The surface this binder covers is a largely hydrophobic stretch of beta strand with backbone available for pairing, flanked by helices, one of which presents two lysines. It belongs to our target, an NAD(P)-binding domain-containing protein from Clupeocephala.

Here is the target sequence: MSDSIKNVAIFGATGMTGLATLPIAVAAGYNVTVLVRDPAKLPDDHKASRVVVGDVLKKDDVKKTLEGQDAVIIILGTRNDLT

And here is the starting design, a 94-residue minibinder: SNYIELSEDEMKEALRKHLIPFGFPSDDDMVNKLMKKLKKGKFFIYFHYGNPIFIPEDKPNYVFILEKVKKKGEKEIYVFEYKNGKWYLYKENQ

Backbone model:
Amino acid sequence: MSDSIKNVAIFGATGMTGLATLPIAVAAGYNVTVLVRDPAKLPDDHKASRVVVGDVLKKDDVKKTLEGQDAVIIILGTRNDLT
Amino acid sequence: SNYIELSEDEMKEALRKHLIPFGFPSDDDMVNKLMKKLKKGKFFIYFHYGNPIFIPEDKPNYVFILEKVKKKGEKEIYVFEYKNGKWYLYKENQ
Repeated sequence: MSDSIKNVAIFGATGMTGLATLPIAVAAGYNVTVLVRDPAKLPDDHKASRVVVGDVLKKDDVKKTLEGQDAVIIILGTRNDLT
Repeated sequence: SNYIELSEDEMKEALRKHLIPFGFPSDDDMVNKLMKKLKKGKFFIYFHYGNPIFIPEDKPNYVFILEKVKKKGEKEIYVFEYKNGKWYLYKENQ
């Protein structure tokens, strides 16, 4: 197929905005990879294609998460006031 | 707003400036890796400060997007593009 975006990494997926974004990205047809410190914070029925257990503060974990990705979404965890 | 050409160093500094607040690695090795990916034209970095947004699959010239939410819910969207071997910055209306 063409050069369309298929593989997407999300950083900040377990914050309020990230939990809203993850199902939207999956429903749009992307192969979503998430980097999380604690996978138990993801809903049991999440549809991420890949879960990397690690820490955004650790460069090797970020590099592993970025391999093969077409796009990256970085979400501020401290901006949870979306009212 | 204006369509502004950025030097390679100006673009690297813009990328680093926006990685630091997220705690994302911003040393020279990481910035250079991201710059290489962005120049290939299939890799977007999207900094999201507000509501969820899906990635625009029909905008191959967008390299990364900076969205800033102002008071009263107004948005300023700044687009960084790599086109014809050069970096550009402009503000998108909305």

All the structures and effects on binding you will meet are computed, and none is measured at the bench.

At the start, the binder's first strand pairs with the target backbone from Asp70 to Ile74. Binder Phe22 and Phe24 cover nearby hydrophobic side chains, while binder Asp27 and Asp29 face the lysines. We compare each trial with the parent, meaning the best design so far. Substitutions are always in the binder.

Trial 1 is K33Y, in the second helix, where Lys33 lies against target Lys63, a like charge. Predicted affinity improves over the parent. Tyr33 keeps that contact and reaches target Leu66, and binder Ile45 gains target Val72. The likely benefit is trading repulsion for ring packing. We carry K33Y forward.

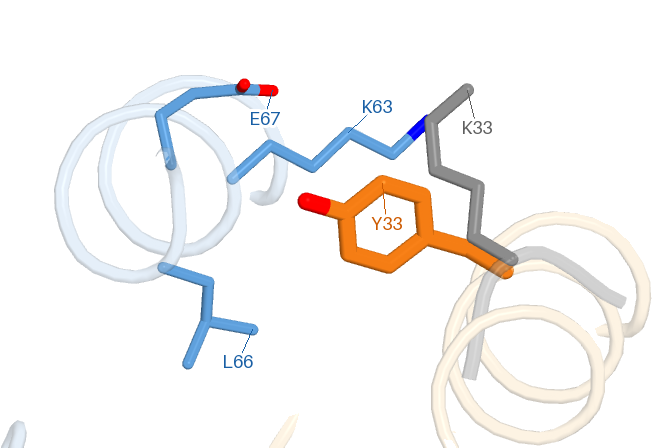
K33Y beside target Lys63, Leu66 and Glu67, with the old side chain gray, the new one orange and target residues blue. Throughout, dashed lines are the polar contacts of just the one model drawn; the text counts only contacts that most of the models share.

Trial 2 is G41P+H48A+Y49F+V69P. His48, on the first strand, makes backbone hydrogen bonds with target Ile74 and Leu76. In the loops, Tyr49 touches target Leu76 and Asp81, while Gly41 and Val69 have no lasting contacts. The modelled complex appears as stable as the parent's. Ala48 keeps only the Ile74 bond, Phe49 keeps Leu76, and neither proline engages the target. The lost contacts may be dispensable, or the substitutions may offset each other. The parent stays.

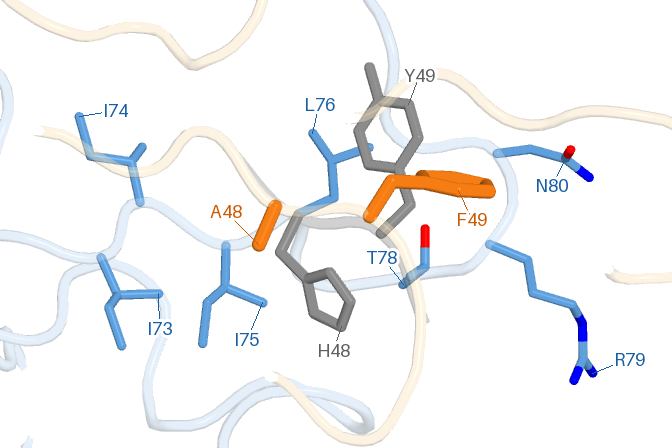
H48A+Y49F along target Ile73 to Leu76 and Thr78 to Asn80.

Trial 3 is F22V+Y49H+I55W+V69N. Phe22, in the first helix, covers target Ile74, Ile75 and Leu76, and loop residue Ile55 meets target Ile5, Val8, Tyr30 and Ile73. Tyr49 and Val69 sit as before. Computed affinity roughly matches the parent's, so we keep the parent. Val22 retains only Leu76, His49 moves to target Thr78, Trp55 just grazes Ile5, and Asn69 stays clear. The contacts don't explain why so much lost packing costs so little.

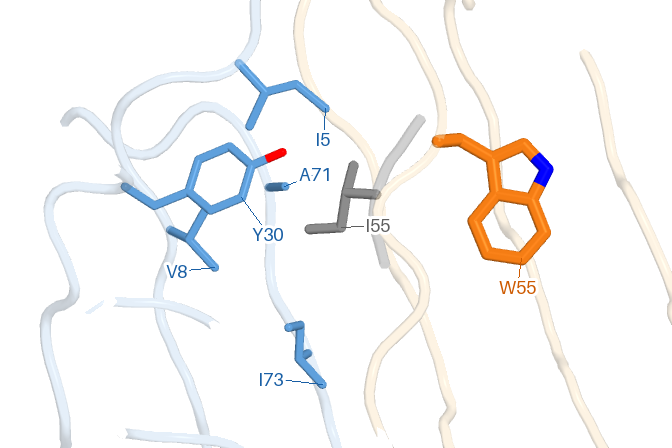
I55W with target Ile5, Val8, Tyr30, Ala71 and Ile73.

Trial 4 is F24W+P25Y+D27Q+Y46L. In the loop between the helices, Phe24 rests on target Phe11, Val56, Val62 and Ile74, Pro25 on target Val56, Lys59 and Val62, and Asp27 forms a salt bridge with that lysine. Tyr46 pairs with the backbone of target Val72 and Ile74. Predicted affinity declines steeply, and the parent stays. The variant cannot be placed reliably, so we have no new contacts to read. Two bulkier side chains may crowd the loop, but we cannot blame any one substitution.

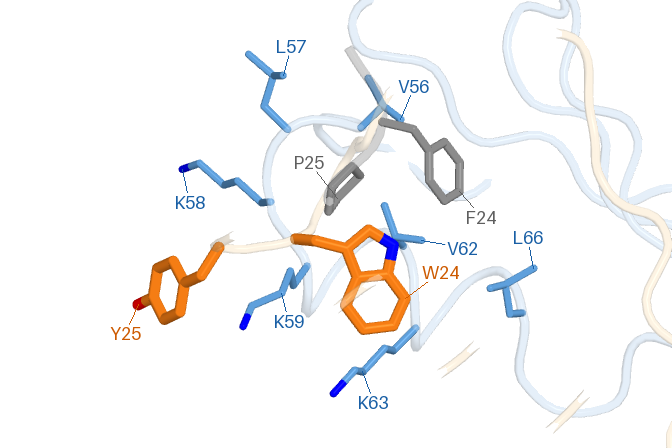
F24W+P25Y, with the variant laid onto the parent's pose, near target Val56, Lys59 and Val62.

Trial 5 is F22L+G23Q+F43K+Y46R. Phe22 covers target Ile74 to Leu76, and Gly23 brushes target Val56 and Leu57. On the strand, Phe43 lies over target Asp70 to Val72, and both it and Tyr46 supply backbone bonds. The computed complex appears less stable than the parent's, and we set it aside. The binder sits differently, with Leu22 now on Asp70 to Val72 and the other three substituted residues disengaged. Perhaps two positive charges make the strand a poor partner for this hydrophobic surface, though neither is tested alone.

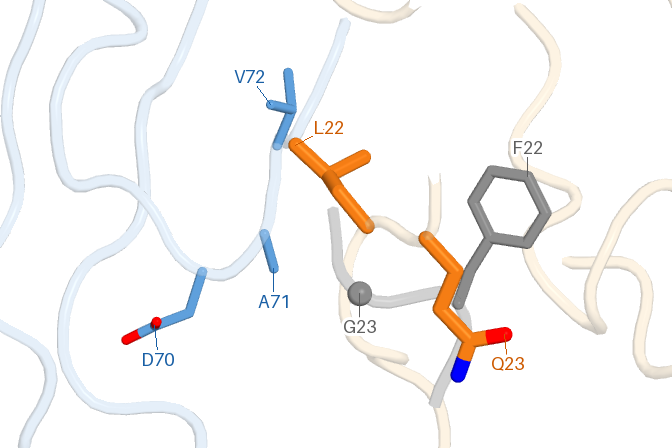
F22L+G23Q, with the parent laid onto the new pose, near target Asp70, Ala71 and Val72.

Trial 6 is F44A. This strand residue puts its ring on target Ile5 and Ala71 and bonds through its backbone to target Asp70 and Val72. Expected affinity increases relative to the parent. Ala44 gives up the packing but keeps both bonds, and binder Tyr46 now reaches Ala71. A small side chain may let the strands settle together more comfortably, a reminder that a contact is not necessarily a favorable one. F44A joins the parent.

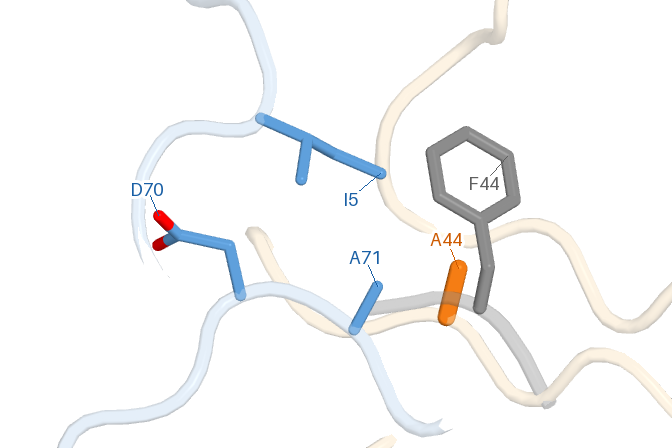
F44A with target Ile5, Asp70 and Ala71.

Trial 7 is D27V, at the loop aspartate that leans on target Lys59 and forms a salt bridge with it. The affinity prediction is a decline from the parent. Val27 finds no lasting partner, and binder Asp29 also loses its bridge to target Lys63. The charge probably helps hold this region against the target helix. We keep Asp27.

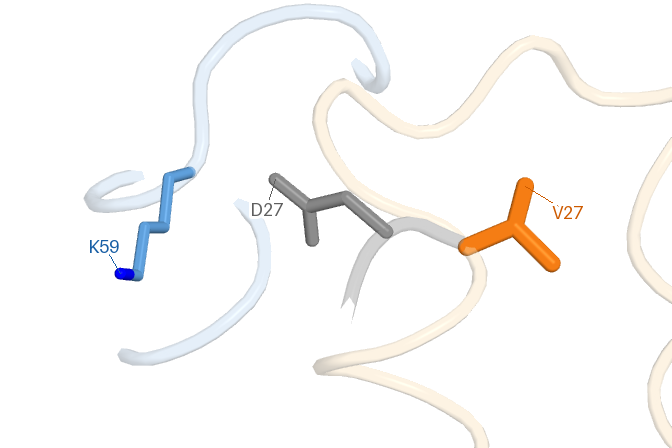
D27V with target Lys59.

Trial 8 is I53Y, at a loop residue that only skims target Thr17 and Thr21. With it, the modelled complex appears about as stable as the parent's. Tyr53 does settle on Thr21, but resting a ring on a small polar residue apparently adds little. The parent is unchanged.

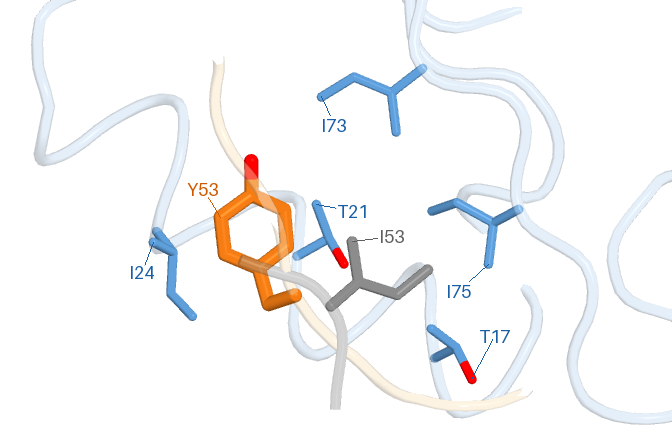
I53Y with target Thr17, Thr21, Ile24, Ile73 and Ile75.

Trial 9 is D29E, in the second helix, where Asp29 bridges target Lys59 and Lys63. Predicted affinity is about level with the parent's. Glu29 keeps both salt bridges and adds packing against Lys59, suggesting that charge matters more here than length. We stay with the parent.

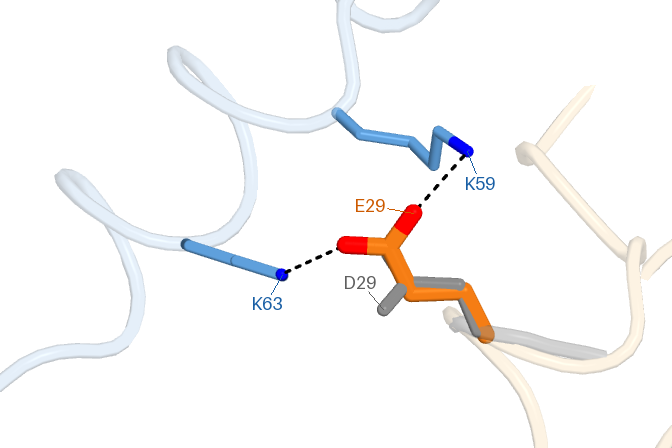
D29E with target Lys59 and Lys63.

Trial 10 is P25S, at the loop proline touching target Lys59 and Val62. Computed affinity shows no real departure from the parent, which we retain. Ser25 holds on to Lys59 alone, so neither the proline's rigidity nor its contact with Val62 seems essential.

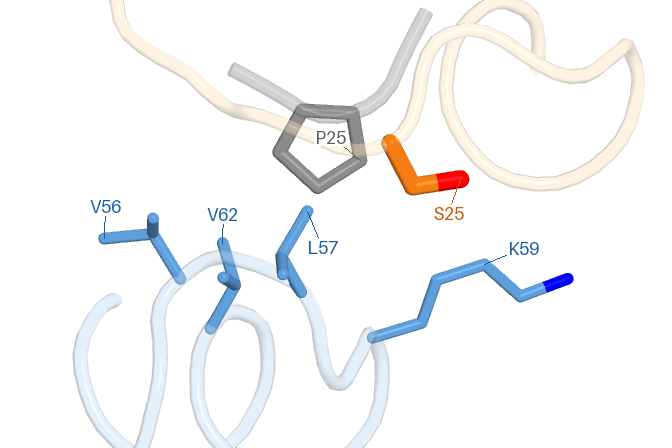
P25S with target Val56, Leu57, Lys59 and Val62.

Trial 11 is F24L, at the loop residue lying among target Phe11, Val56, Val62 and Ile74. The predicted complex appears more stable than the parent's. Leu24 touches only Phe11 and Ile74, but binder Pro25 gains target Leu57, and binder Phe43 regains target Asp70 and Ala71. A smaller hydrophobic side chain plausibly lets the rest of the interface seat better. We carry F24L forward.

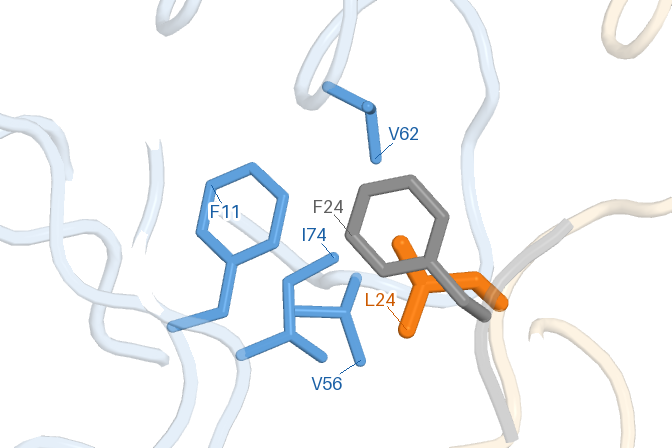
F24L with target Phe11, Val56, Val62 and Ile74.

Trial 12 puts D29E on this new parent, where Asp29 still pairs with target Lys59 and Lys63. Expected affinity is essentially matched to the parent's. Glu29 again keeps both bridges and leans on Lys59, so either acid seems to serve. The parent stands.

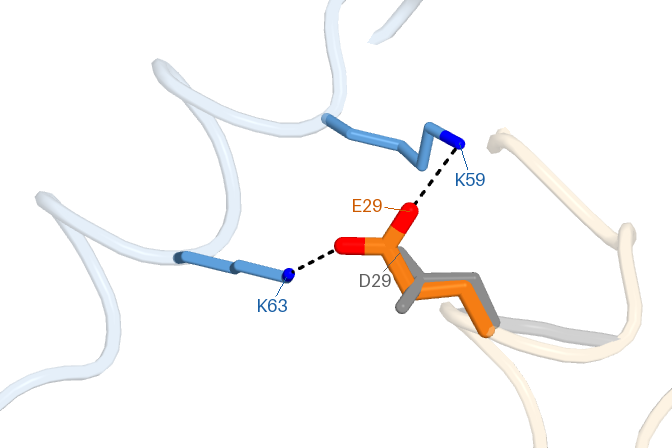
D29E, shown again with target Lys59 and Lys63.

Trial 13 is F47Y, at a strand residue whose ring rests on target Ile74. Predicted affinity falls far below the parent's. Tyr47 still touches Ile74, and binder Ile53 gains target Ile73, but binder Phe22 loses target Ile75 and binder His48 loses its backbone bond to target Leu76. Those shifts hardly explain so large a drop. One possibility is that the added hydroxyl is buried without a hydrogen-bond partner. Phe47 stays.

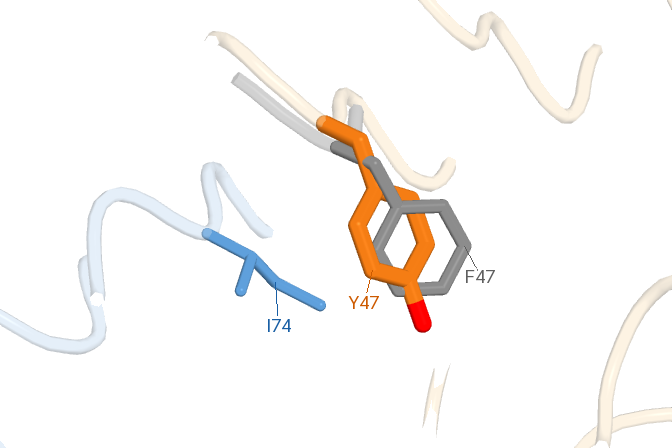
F47Y with target Ile74.

Trial 14 is D29E+G41P+H48L+K59R. Asp29 bridges the two target lysines, and Gly41 has no regular partner. His48 touches target Ile75 and bonds to the backbone of target Ile74 and Leu76. The binder's own Lys59, in a loop, grazes target Ile5. The modelled complex appears more stable than the parent's, and all four substitutions go forward.

Leu48 keeps the Ile74 bond and lies against target Ile73. Glu29 keeps both bridges, Pro41 stays clear, and Arg59 still only grazes Ile5. Elsewhere, binder Asn51 gains a hydrogen bond to target Thr17, and binder Pro56 reaches target Val8. Leucine on a hydrophobic strand is an attractive explanation, but only D29E has been isolated, and alone it makes no clear difference.

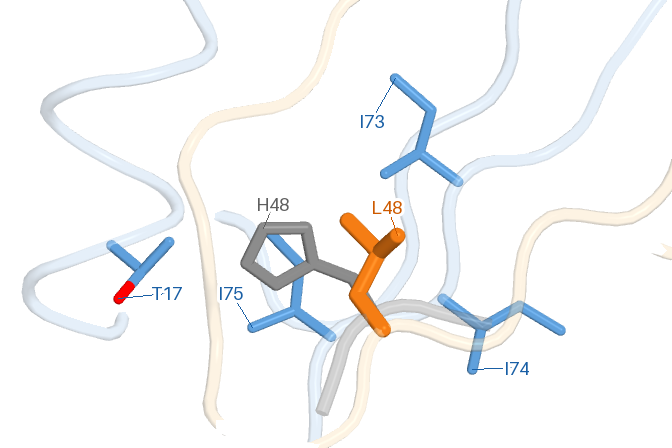
H48L with target Thr17, Ile73, Ile74 and Ile75.

Trial 15 is I20K+F22N+K36E+L48E. The helix residues Ile20 and Lys36 have no persistent target contacts, Phe22 covers target Ile74 to Leu76, and Leu48 lies on target Ile73. Computed affinity decreases relative to the parent, which we keep. Asn22 retains Ile74 and bonds to the backbone of target Gly77, Glu48 lies on target Ile73 and Ile75, and Lys20 and Glu36 remain unengaged. Binder Tyr33 and Lys37 lose hydrogen bonds around the target helix. Polar groups on hydrophobic surface probably pay a price for shedding water, though we cannot separate the four effects.

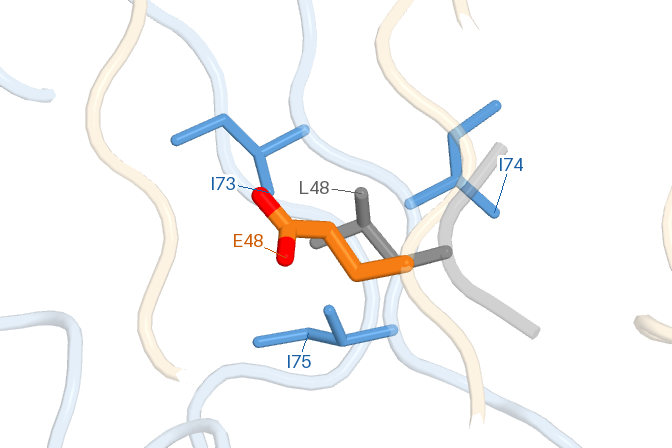
L48E with target Ile73, Ile74 and Ile75.

Trial 16 is I45M, at a strand residue spanning target Val72 and Ile74. The affinity prediction hardly departs from the parent's. Met45 touches only Val72, while binder Pro56 trades packing on target Ala71 for target Tyr30. Another hydrophobic side chain of similar size seems acceptable, and the parent stays.

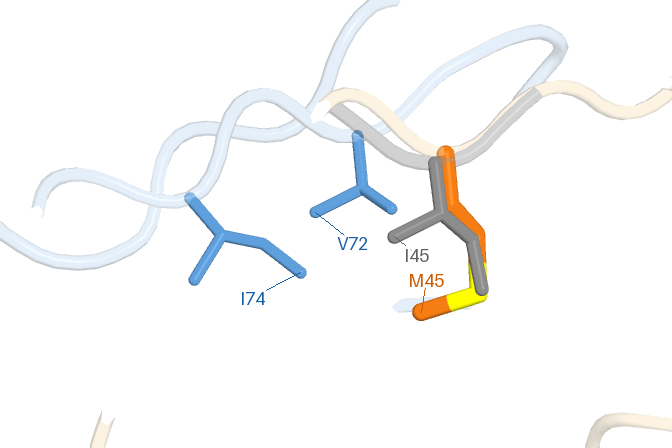
I45M with target Val72 and Ile74.

Trial 17 is F54L, at a loop residue in glancing contact with target Thr21 and Ile73. The computed complex appears less stable than the parent's. Leu54 has no lasting contact, binder Asn51 lets go of target Thr17, and binder Tyr33 loses its bond to the backbone of target Lys63. The ring may support the binder's own loop and so position its neighbors. We keep Phe54.

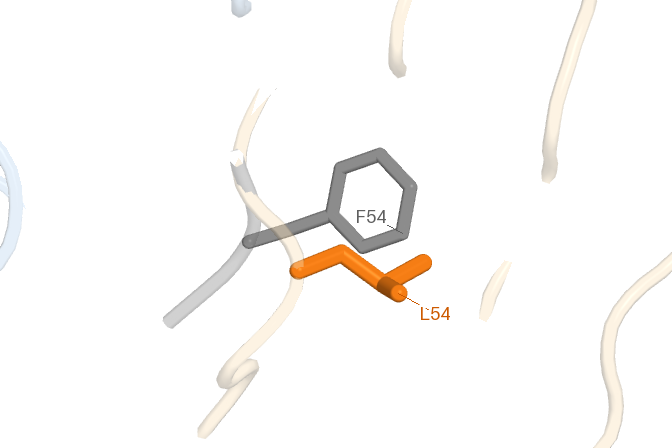
F54L, with no target residue near enough to be drawn.

The best design overall is therefore the one from trial 14, carrying F24L+D29E+K33Y+G41P+F44A+H48L+K59R. It is predicted to bind far better than the start, and its interface is modelled with confidence.

Here is its sequence: SNYIELSEDEMKEALRKHLIPFGLPSDDEMVNYLMKKLKKPKFAIYFLYGNPIFIPEDRPNYVFILEKVKKKGEKEIYVFEYKNGKWYLYKENQ

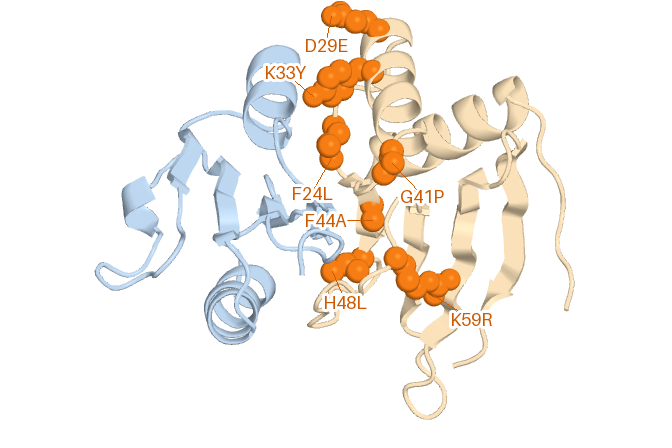
The whole final complex, with the target pale blue, the binder pale orange and the side chains that differ from the start as orange spheres.

So what does this target want? The predictions favor a binder strand, residues 43 to 48, paired with target Asp70 to Ile74 and carrying mostly hydrophobic side chains. They prefer a small alanine at 44 and phenylalanine at 47, and accept isoleucine or methionine at 45. Leucine at 48 suits the surface, though its support comes from a combined trial. Nearby, they favor leucine over phenylalanine at binder position 24, and phenylalanine over leucine at 54. Facing target Lys59 and Lys63, they favor aspartate at binder position 27, either acid at 29, and tyrosine in place of lysine at 33.

They disfavor a hydroxyl on the ring at 47 and losing the acid at 27. More tentatively, because these substitutions come in groups, they disfavor bulky rings at 24 and 25, a polar residue at 22, and charges along the pairing strand.